The surface this binder covers combines exposed hydrophobic side chains, an arginine-bearing loop and a short stretch of strands. It belongs to an ArdC-like ssDNA-binding domain-containing protein from Aliarcobacter butzleri. Every structure and binding effect described here is predicted, and none is measured.

The target: MKTNVERMYLESLENAMGQIKFPEAQAQINKVTGRSYRRLNQLILIAKQRELNSKCNQWVTKEQLEELGLKVKEKEFGTQLFSFKLKDIENSNLKEKVYSYYTVYNLEQLEKINTRKAS

The starting minibinder, 90 residues long: QLYTDEDERAIRAFYAEQIENATSPIDRIIDILDMQIFILKARLKRRREERGEGAPLTPEEQALLEQLEALQDAADELEAESEDEDEEDQ

Predicted complex (target, then binder):
């Protein structure tokens, strides 16, 4: 049975397949951790970079914004990525995927928090 | 826009680079599986679009869907085993 999040996952894959130009694609990374995104998340961000017309392949999570002293520019929207865990099904050798999602931003969508010192 | 052989070659080139740069054997296997999954989904989508929306699945297309499910399951299992602490959404 497909959950709403699983359906979002599958739709995101189909959308990415329609928008990616692989000759121009860059591997996408998280700026704070330096790690490359995996699986569908890599594809989502490749497509989103092209949609944003951004030359930056670096992203941060909503939670990492505070760590970096950054905020989202006006009229910019985040991109939803997915994660999951496998849970054992009771009385079975089968497992089920439990999806969750989170939001990331391209660095070009961000600006420093305007905290000019009141000097 | 229809998926072409040139598009497929570009996909293979992108994933070949990812596979070359993979930092672990598990990541390399995941990248190989993802490449196969993407290509098969793109080929299936092209076939479905050429035959028109709503056409029943052929036996060949049904077999492809089963293969895709198996590949997806294998990739999911490897990913779940290799990554568990990035609650920071990475």
């Amino acid at each position: 049975m497909k959950t709403n999040v699983e359906r979002m996952y599958l739709e995101s894959l189909e959308n990415a397949m329609g928008q990616i130009k692989f000759p121009e694609a860059q591997a996408q990374i998280n700026k704070v951790t330096g790690r490359s995104y995996r699986r569908l998340n890599q594809l989502i961000l490749i497509a989103k970079q092209r949609e944003l017309n951004s030359k930056c392949n670096q992203w941060v999570t909503k939670e990492q914004l505070e760590e970096l002293g950054l905020k989202v520019k006006e009229k910019e929207f985040g991109t939803q990525l997915f994660s999951f865990k496998l849970k054992d099904i009771e009385n079975s050798n089968l497992k089920e995927k439990v999806y969750s999602y989170y939001t990331v931003y391209n660095l070009e969508q961000l600006e420093k928090i305007n905290t000019r010192k009141a000097s | 826009q229809l998926y072409t052989d040139e598009d497929e070659r570009a996909i293979r080139a992108f994933y070949a680079e990812q596979i070359e740069n993979a930092t672990s054997p598990i990541d390399r296997i995941i990248d190989i599986l993802d490449m196969q999954i993407f290509i098969l989904k793109a080929r299936l989508k092209r076939r479905r679009e050429e035959r028109g929306e709503g056409a029943p699945l052929t036996p060949e297309e049904q077999a492809l869907l089963e293969q895709l499910e198996a590949l997806q399951d294998a990739a999911d299992e490897l990913e779940a085993e290799s990554e568990d602490e990035d609650e920071e959404d990475q």

At the outset, binder helix 1 lies over target F22, helix 2 runs from target R38 and R39 toward M17, and helix 3 reaches target F84, L86 and K97. Each step makes replacements in the best design so far and is judged against it.

Q: If A16N, K45H and A80V go into the binder, is the complex more or less stable?

A: About equally stable, by prediction, so the starting design stays. Binder position 16 has no lasting contact either way, and H45 gives up only a glancing touch with target E14. On helix 3, V80 reaches target F84 as well as L86, with no evident net benefit.

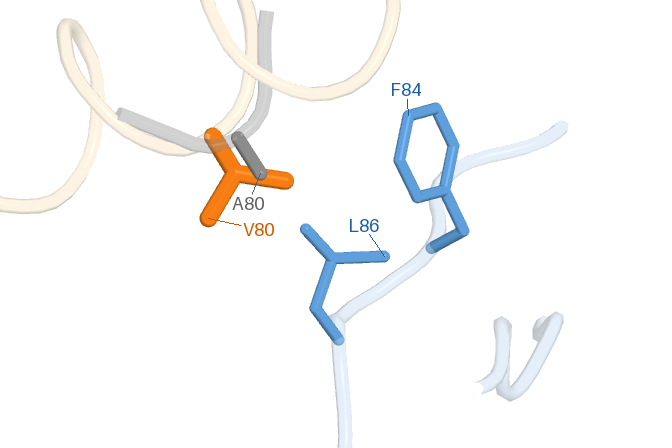
A80V, with the old side chain in gray, the new one in orange, and target F84 and L86 in blue. Each close-up shows one of several predicted models, with close polar atoms joined by dashes; some don't hold up in repeat predictions, and the text doesn't count them.

Q: Are I11M and F38L tolerated without loss of affinity?

A: Yes, predicted affinity even improves, and both carry forward. Binder M11 rests on target F22, as isoleucine did. The smaller L38 leaves target F22 but keeps M17 and L43, while binder F14 gains target Q26 and Q42. Removing a ring may let helix 1 settle better, though neither replacement is tested alone.

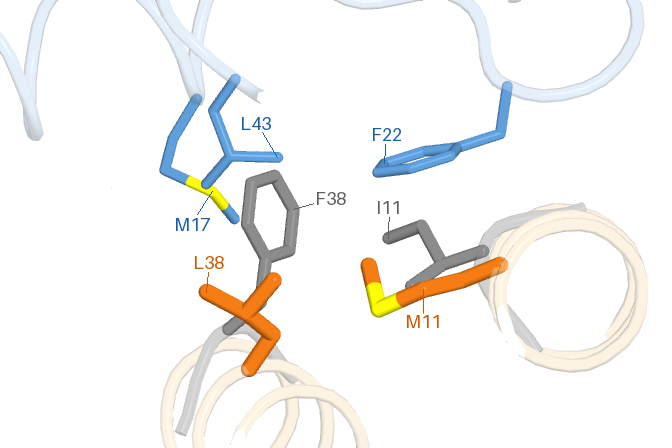
F38L and I11M beside target M17, F22 and L43.

Q: True or false: E79K, E83A and D89S would boost affinity for the target?

A: False; predicted affinity falls steeply, and no reliable bound arrangement emerges. Binder E79 had a salt bridge to target R39, while E83 grazed target S83 and F84, and D89 lay against target T33. A positive lysine facing arginine is the likeliest problem.

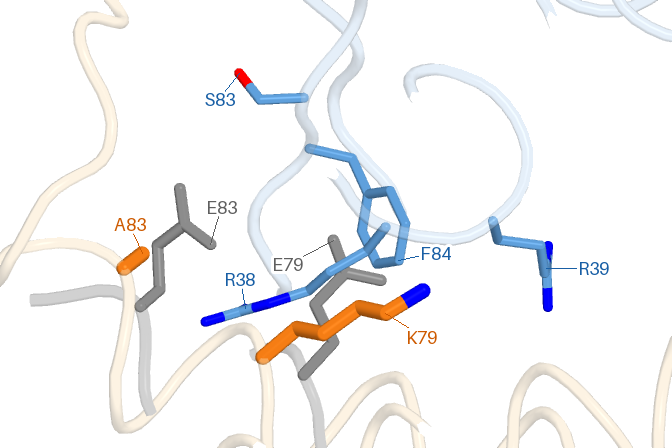
E79K and E83A with target R38, R39, S83 and F84.

Q: With D27S, L38H and S82P, is the complex more or less stable?

A: Far less stable in the prediction, which cannot place the binder with confidence. Binder D27 had a salt bridge to target R38, and S82 a hydrogen bond to it. Histidine brings polarity where leucine met target M17 and L43, and proline may disturb helix 3. Any of these could contribute.

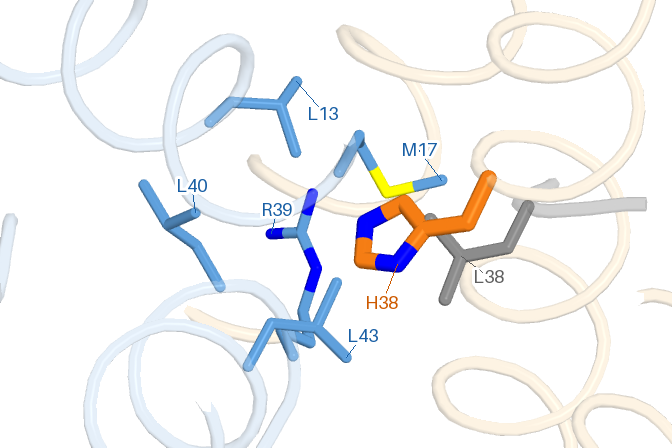
L38H among target L13, M17, R39, L40 and L43.

Q: Can the binder take K41Q and Q67R without losing affinity?

A: No, predicted affinity drops. Binder position 41 trades a faint touch on target L13 for packing on M17, while position 67 makes no consistent contact. The binder shifts, gaining a salt bridge from its D7 to target K21 but losing the packing of its A10 on target P23, I30 on R39 and L38 on M17. The contacts do not single out a cause.

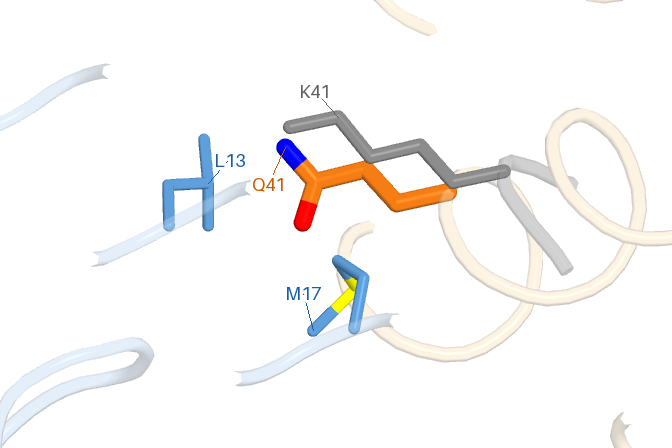
K41Q next to target L13 and M17.

Q: True or false: D34E, E79F and D86V would strengthen binding?

A: False; computed binding is much weaker, with no trustworthy complex. Binder D34 and E79 had paired with target R39, and D86 with target R35. Lengthening the first acid and making the others hydrophobic probably leaves those arginines poorly partnered.

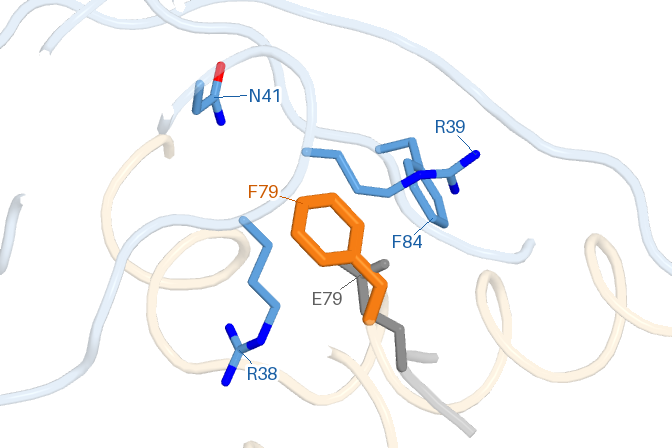
E79F with target R38, R39, N41 and F84.

Q: Do F14Y, A80V and D86N make the complex more or less stable?

A: Much less stable, as modelled. Binder F14 had nestled among target F22, A25, Q26, A27, Q42 and I46. In the shifted complex, tyrosine keeps only F22 and I46, suggesting that its hydroxyl fits poorly. Binder N86 also loses the salt bridge to target R35, and V80 only skims target F84 and L86, so the blame may be shared.

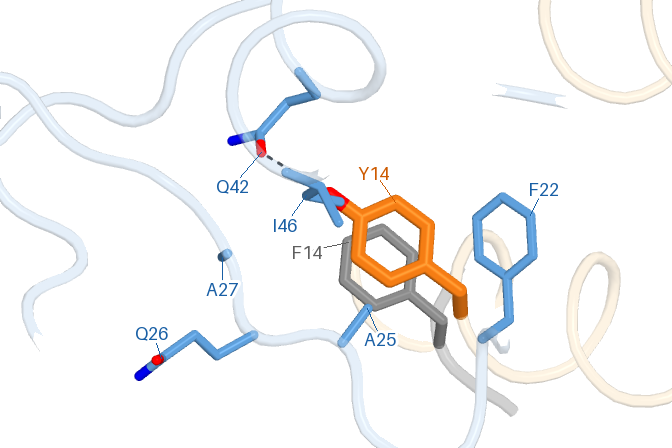
F14Y among target F22, A25, Q26, A27, Q42 and I46.

Q: Are I30E, K41Q and S82A tolerated without loss of affinity?

A: Yes, and predicted affinity rises, making this the best design so far. Binder position 30 switches from packing on target R39 to a salt bridge with R38, which loses its bonds to binder D27 and S82. Binder Q41 lies against target L13 and M17. As the binder shifts, its Y3 and M11 reach target I20, and its D7 pairs with target K21. K41Q also featured in a losing step, so the accompanying replacements evidently matter.

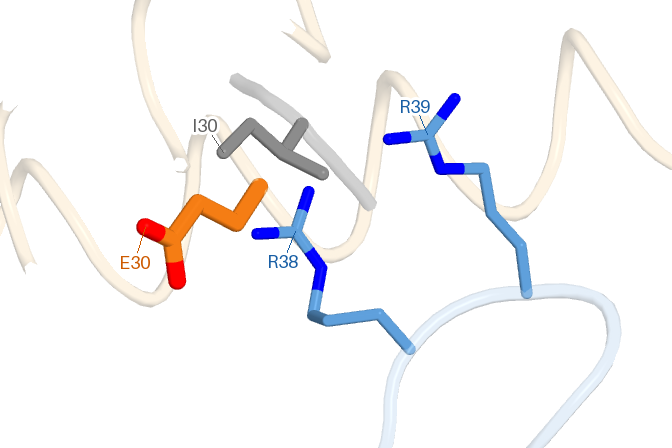
I30E beside target R38 and R39.

Q: True or false: Y3D, E79P and A80L would raise affinity?

A: False; expected affinity drops sharply. Binder Y3 had met target I20, E79 had met target R38, R39 and F84, and A80 had met target L86. The binder moves, and none of the new residues holds a stable contact. Proline, which lacks a backbone amide hydrogen, may distort helix 3.

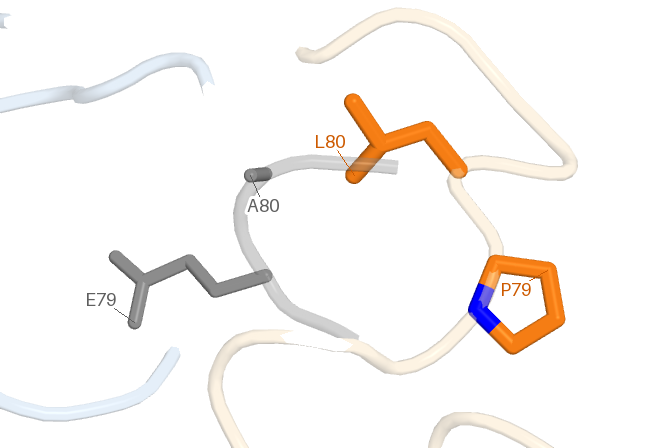
E79P and A80L, with the old binder laid onto the new pose and no target residue near enough to draw.

Q: If D7W, M11L and E83V go in, is the complex more or less stable?

A: The prediction is far less stable. Binder W7 exchanges the salt bridge to target K21 for contacts with M17 and F22, and L11 keeps target F22 but loses I20. Position 83 stays peripheral. Binder Y3 also slides from target I20 to M17, so the bulky tryptophan may be displacing the start of the chain.

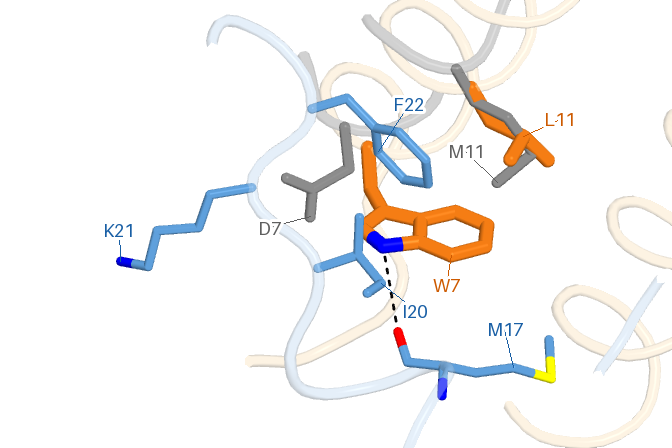
D7W and M11L with target M17, I20, K21 and F22.

Q: Does the binder tolerate Y15N and D76Y without losing affinity?

A: No, the predicted loss is large, and the binder's placement becomes uncertain. Binder Y15 had only brushed target F22 and Q42, whereas D76 had salt bridges to target R39 and K97. A neutral aromatic ring cannot supply that charge, making D76Y the stronger suspect.

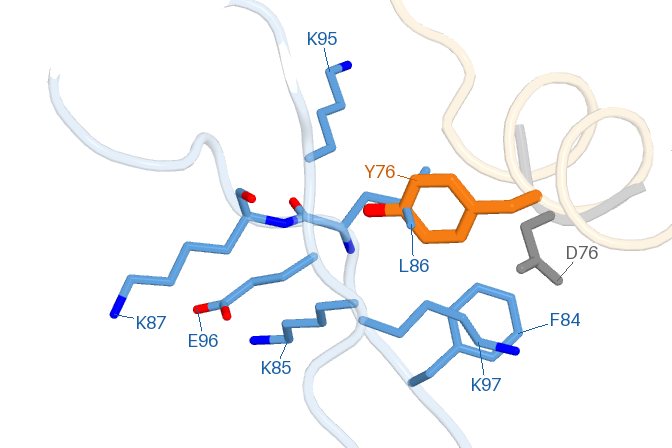
D76Y laid onto the earlier design's pose, near target residues including F84, L86 and K97.

Q: True or false: E30L, K45H and E85L would boost affinity?

A: False; predicted affinity stays about level, and none is kept. Binder L30 still leans on target R38 without the salt bridge, while binder D31 pairs with R38 and D27 with target R35, perhaps compensating. Binder H45 turns a salt bridge to target E14 into a hydrogen bond, and position 85 remains unengaged.

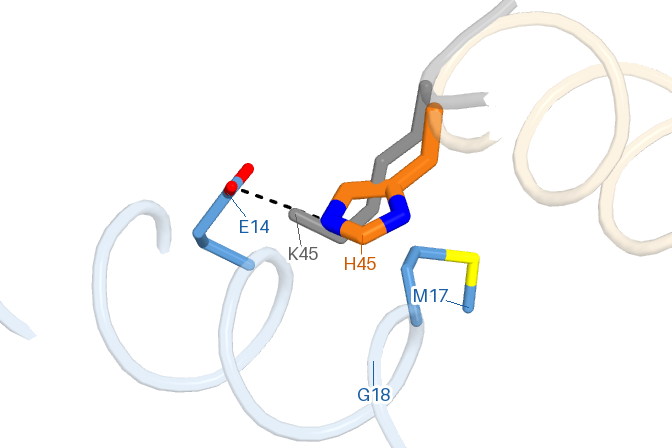
K45H beside target E14, M17 and G18.

Q: With Q1S, A10Q and D76S, is the complex more or less stable?

A: Far less stable by computation, with no convincing binding mode. Binder Q1 had hardly reached target G18, and A10 had sat on target F22. Serine, like tyrosine, removes the acid between target R39 and K97. Poor results with both small and large substitutes point toward charge, although neither is tested alone.

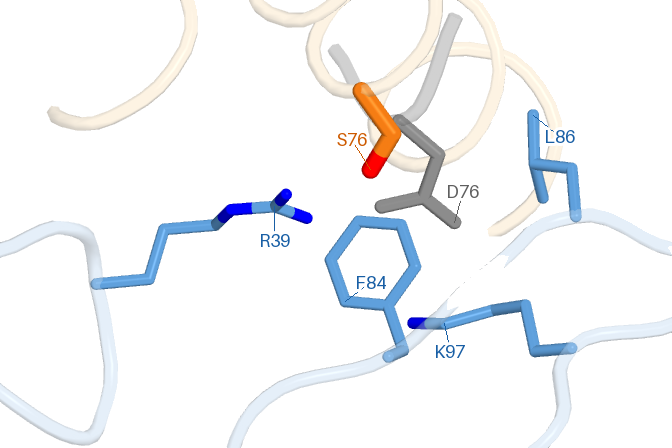
D76S laid onto the earlier design's pose, with target R39, F84, L86 and K97.

Q: Are I37V, K45H and E79Q tolerated without loss of affinity?

A: Yes, modelled affinity improves, and all three carry forward. Binder V37 still packs against target R39, and H45 hydrogen-bonds to target E14 while staying on M17. Binder Q79 keeps its packing on target R38 and F84, and holds R39 by a hydrogen bond instead of a salt bridge. Binder D31 also pairs with target R38. Credit cannot be divided, but position 79 apparently needs no charge if it can still accept a hydrogen bond.

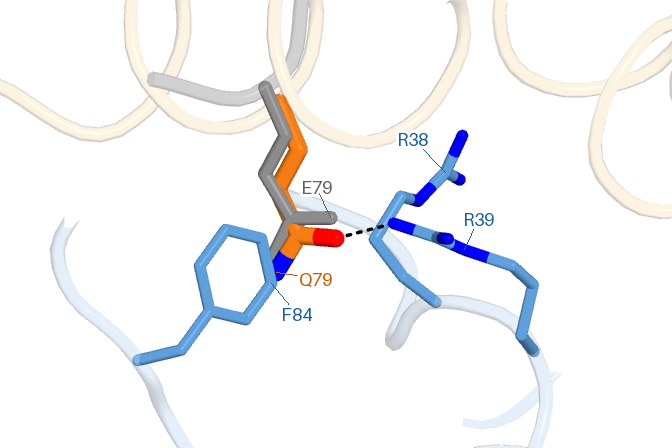
E79Q with target R38, R39 and F84.

Q: True or false: A10E and D31N would tighten binding?

A: False; predicted affinity is about unchanged, so neither is adopted. Binder E10 adds target P23 to its packing on F22, while N31 loses the salt bridge to target R38. The effects may cancel, or both may be small.

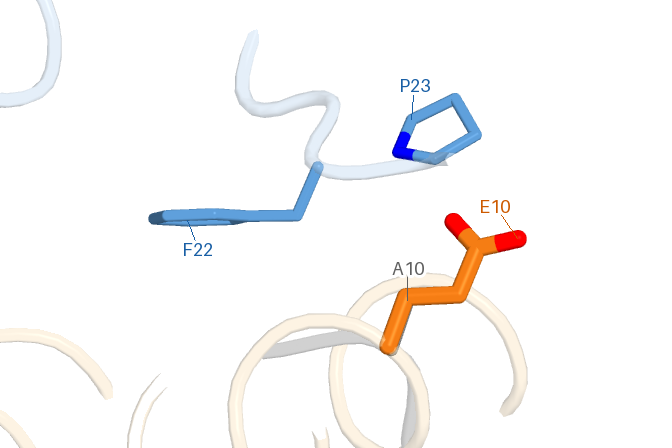
A10E next to target F22 and P23.

Q: Do Y15E and E30K make the complex more or less stable?

A: Much less stable, the prediction says, and no dependable arrangement is found. Binder Y15 had rested on target F22, and E30 had paired with target R35 and R38. Since leucine is tolerated at position 30, repulsion of lysine seems likelier than the mere loss of an acid. A charge beside target F22 may hurt too.

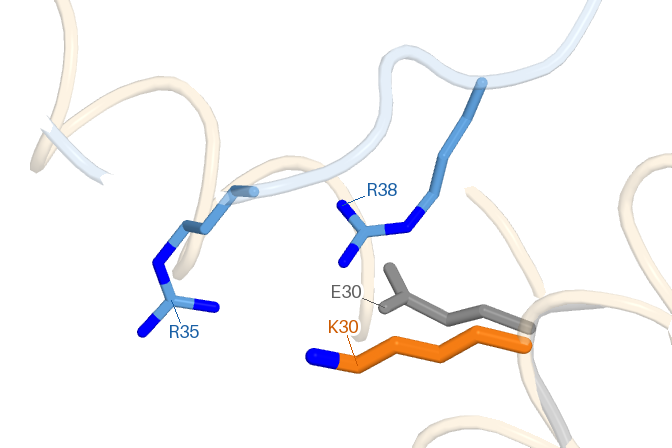
E30K beside target R35 and R38.

The best design overall carries I11M, I30E, I37V, F38L, K41Q, K45H, E79Q and S82A. It is predicted to bind far better than the start, with a confidently modelled interface.

Its sequence: QLYTDEDERAMRAFYAEQIENATSPIDRIEDILDMQVLILQARLHRRREERGEGAPLTPEEQALLEQLEALQDAADELQAEAEDEDEEDQ

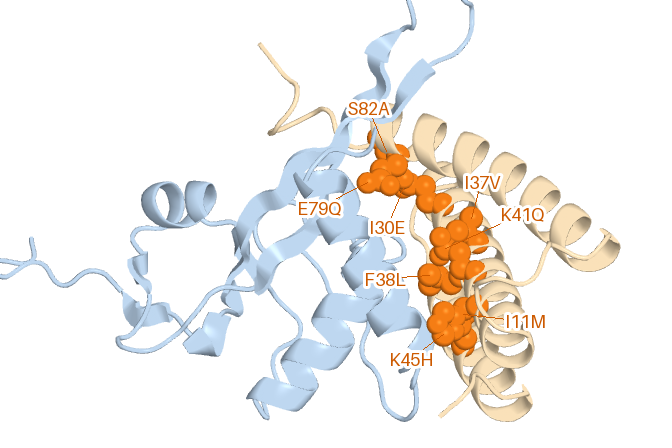
The whole final complex, with the target in pale blue, the binder in pale orange and side chains that differ from the start as orange spheres.

For the target's hydrophobic patch, the predictions favor nonpolar partners: binder F14 between target F22 and I46, M11 on target I20 and F22, and L38 against target L43. Around the edge, polar residues fit, with binder D7 at target K21, Q41 at target L13 and H45 at target E14.

For target R35, R38, R39 and K97, they favor an acidic face built from binder E30, D31, D34 and D76. Position 76 appears to need its charge, whereas 30 and 31 can each be neutral. Binder position 79 suits glutamine or glutamate, which can both lie on target F84 and bond to R39.

With the caution that every replacement is tested in company, the predictions argue against lysine facing the target's arginines, proline near the end of helix 3, tyrosine or histidine in place of binder F14 or L38 respectively, and aromatic rings at binder positions 7, 76 and 79.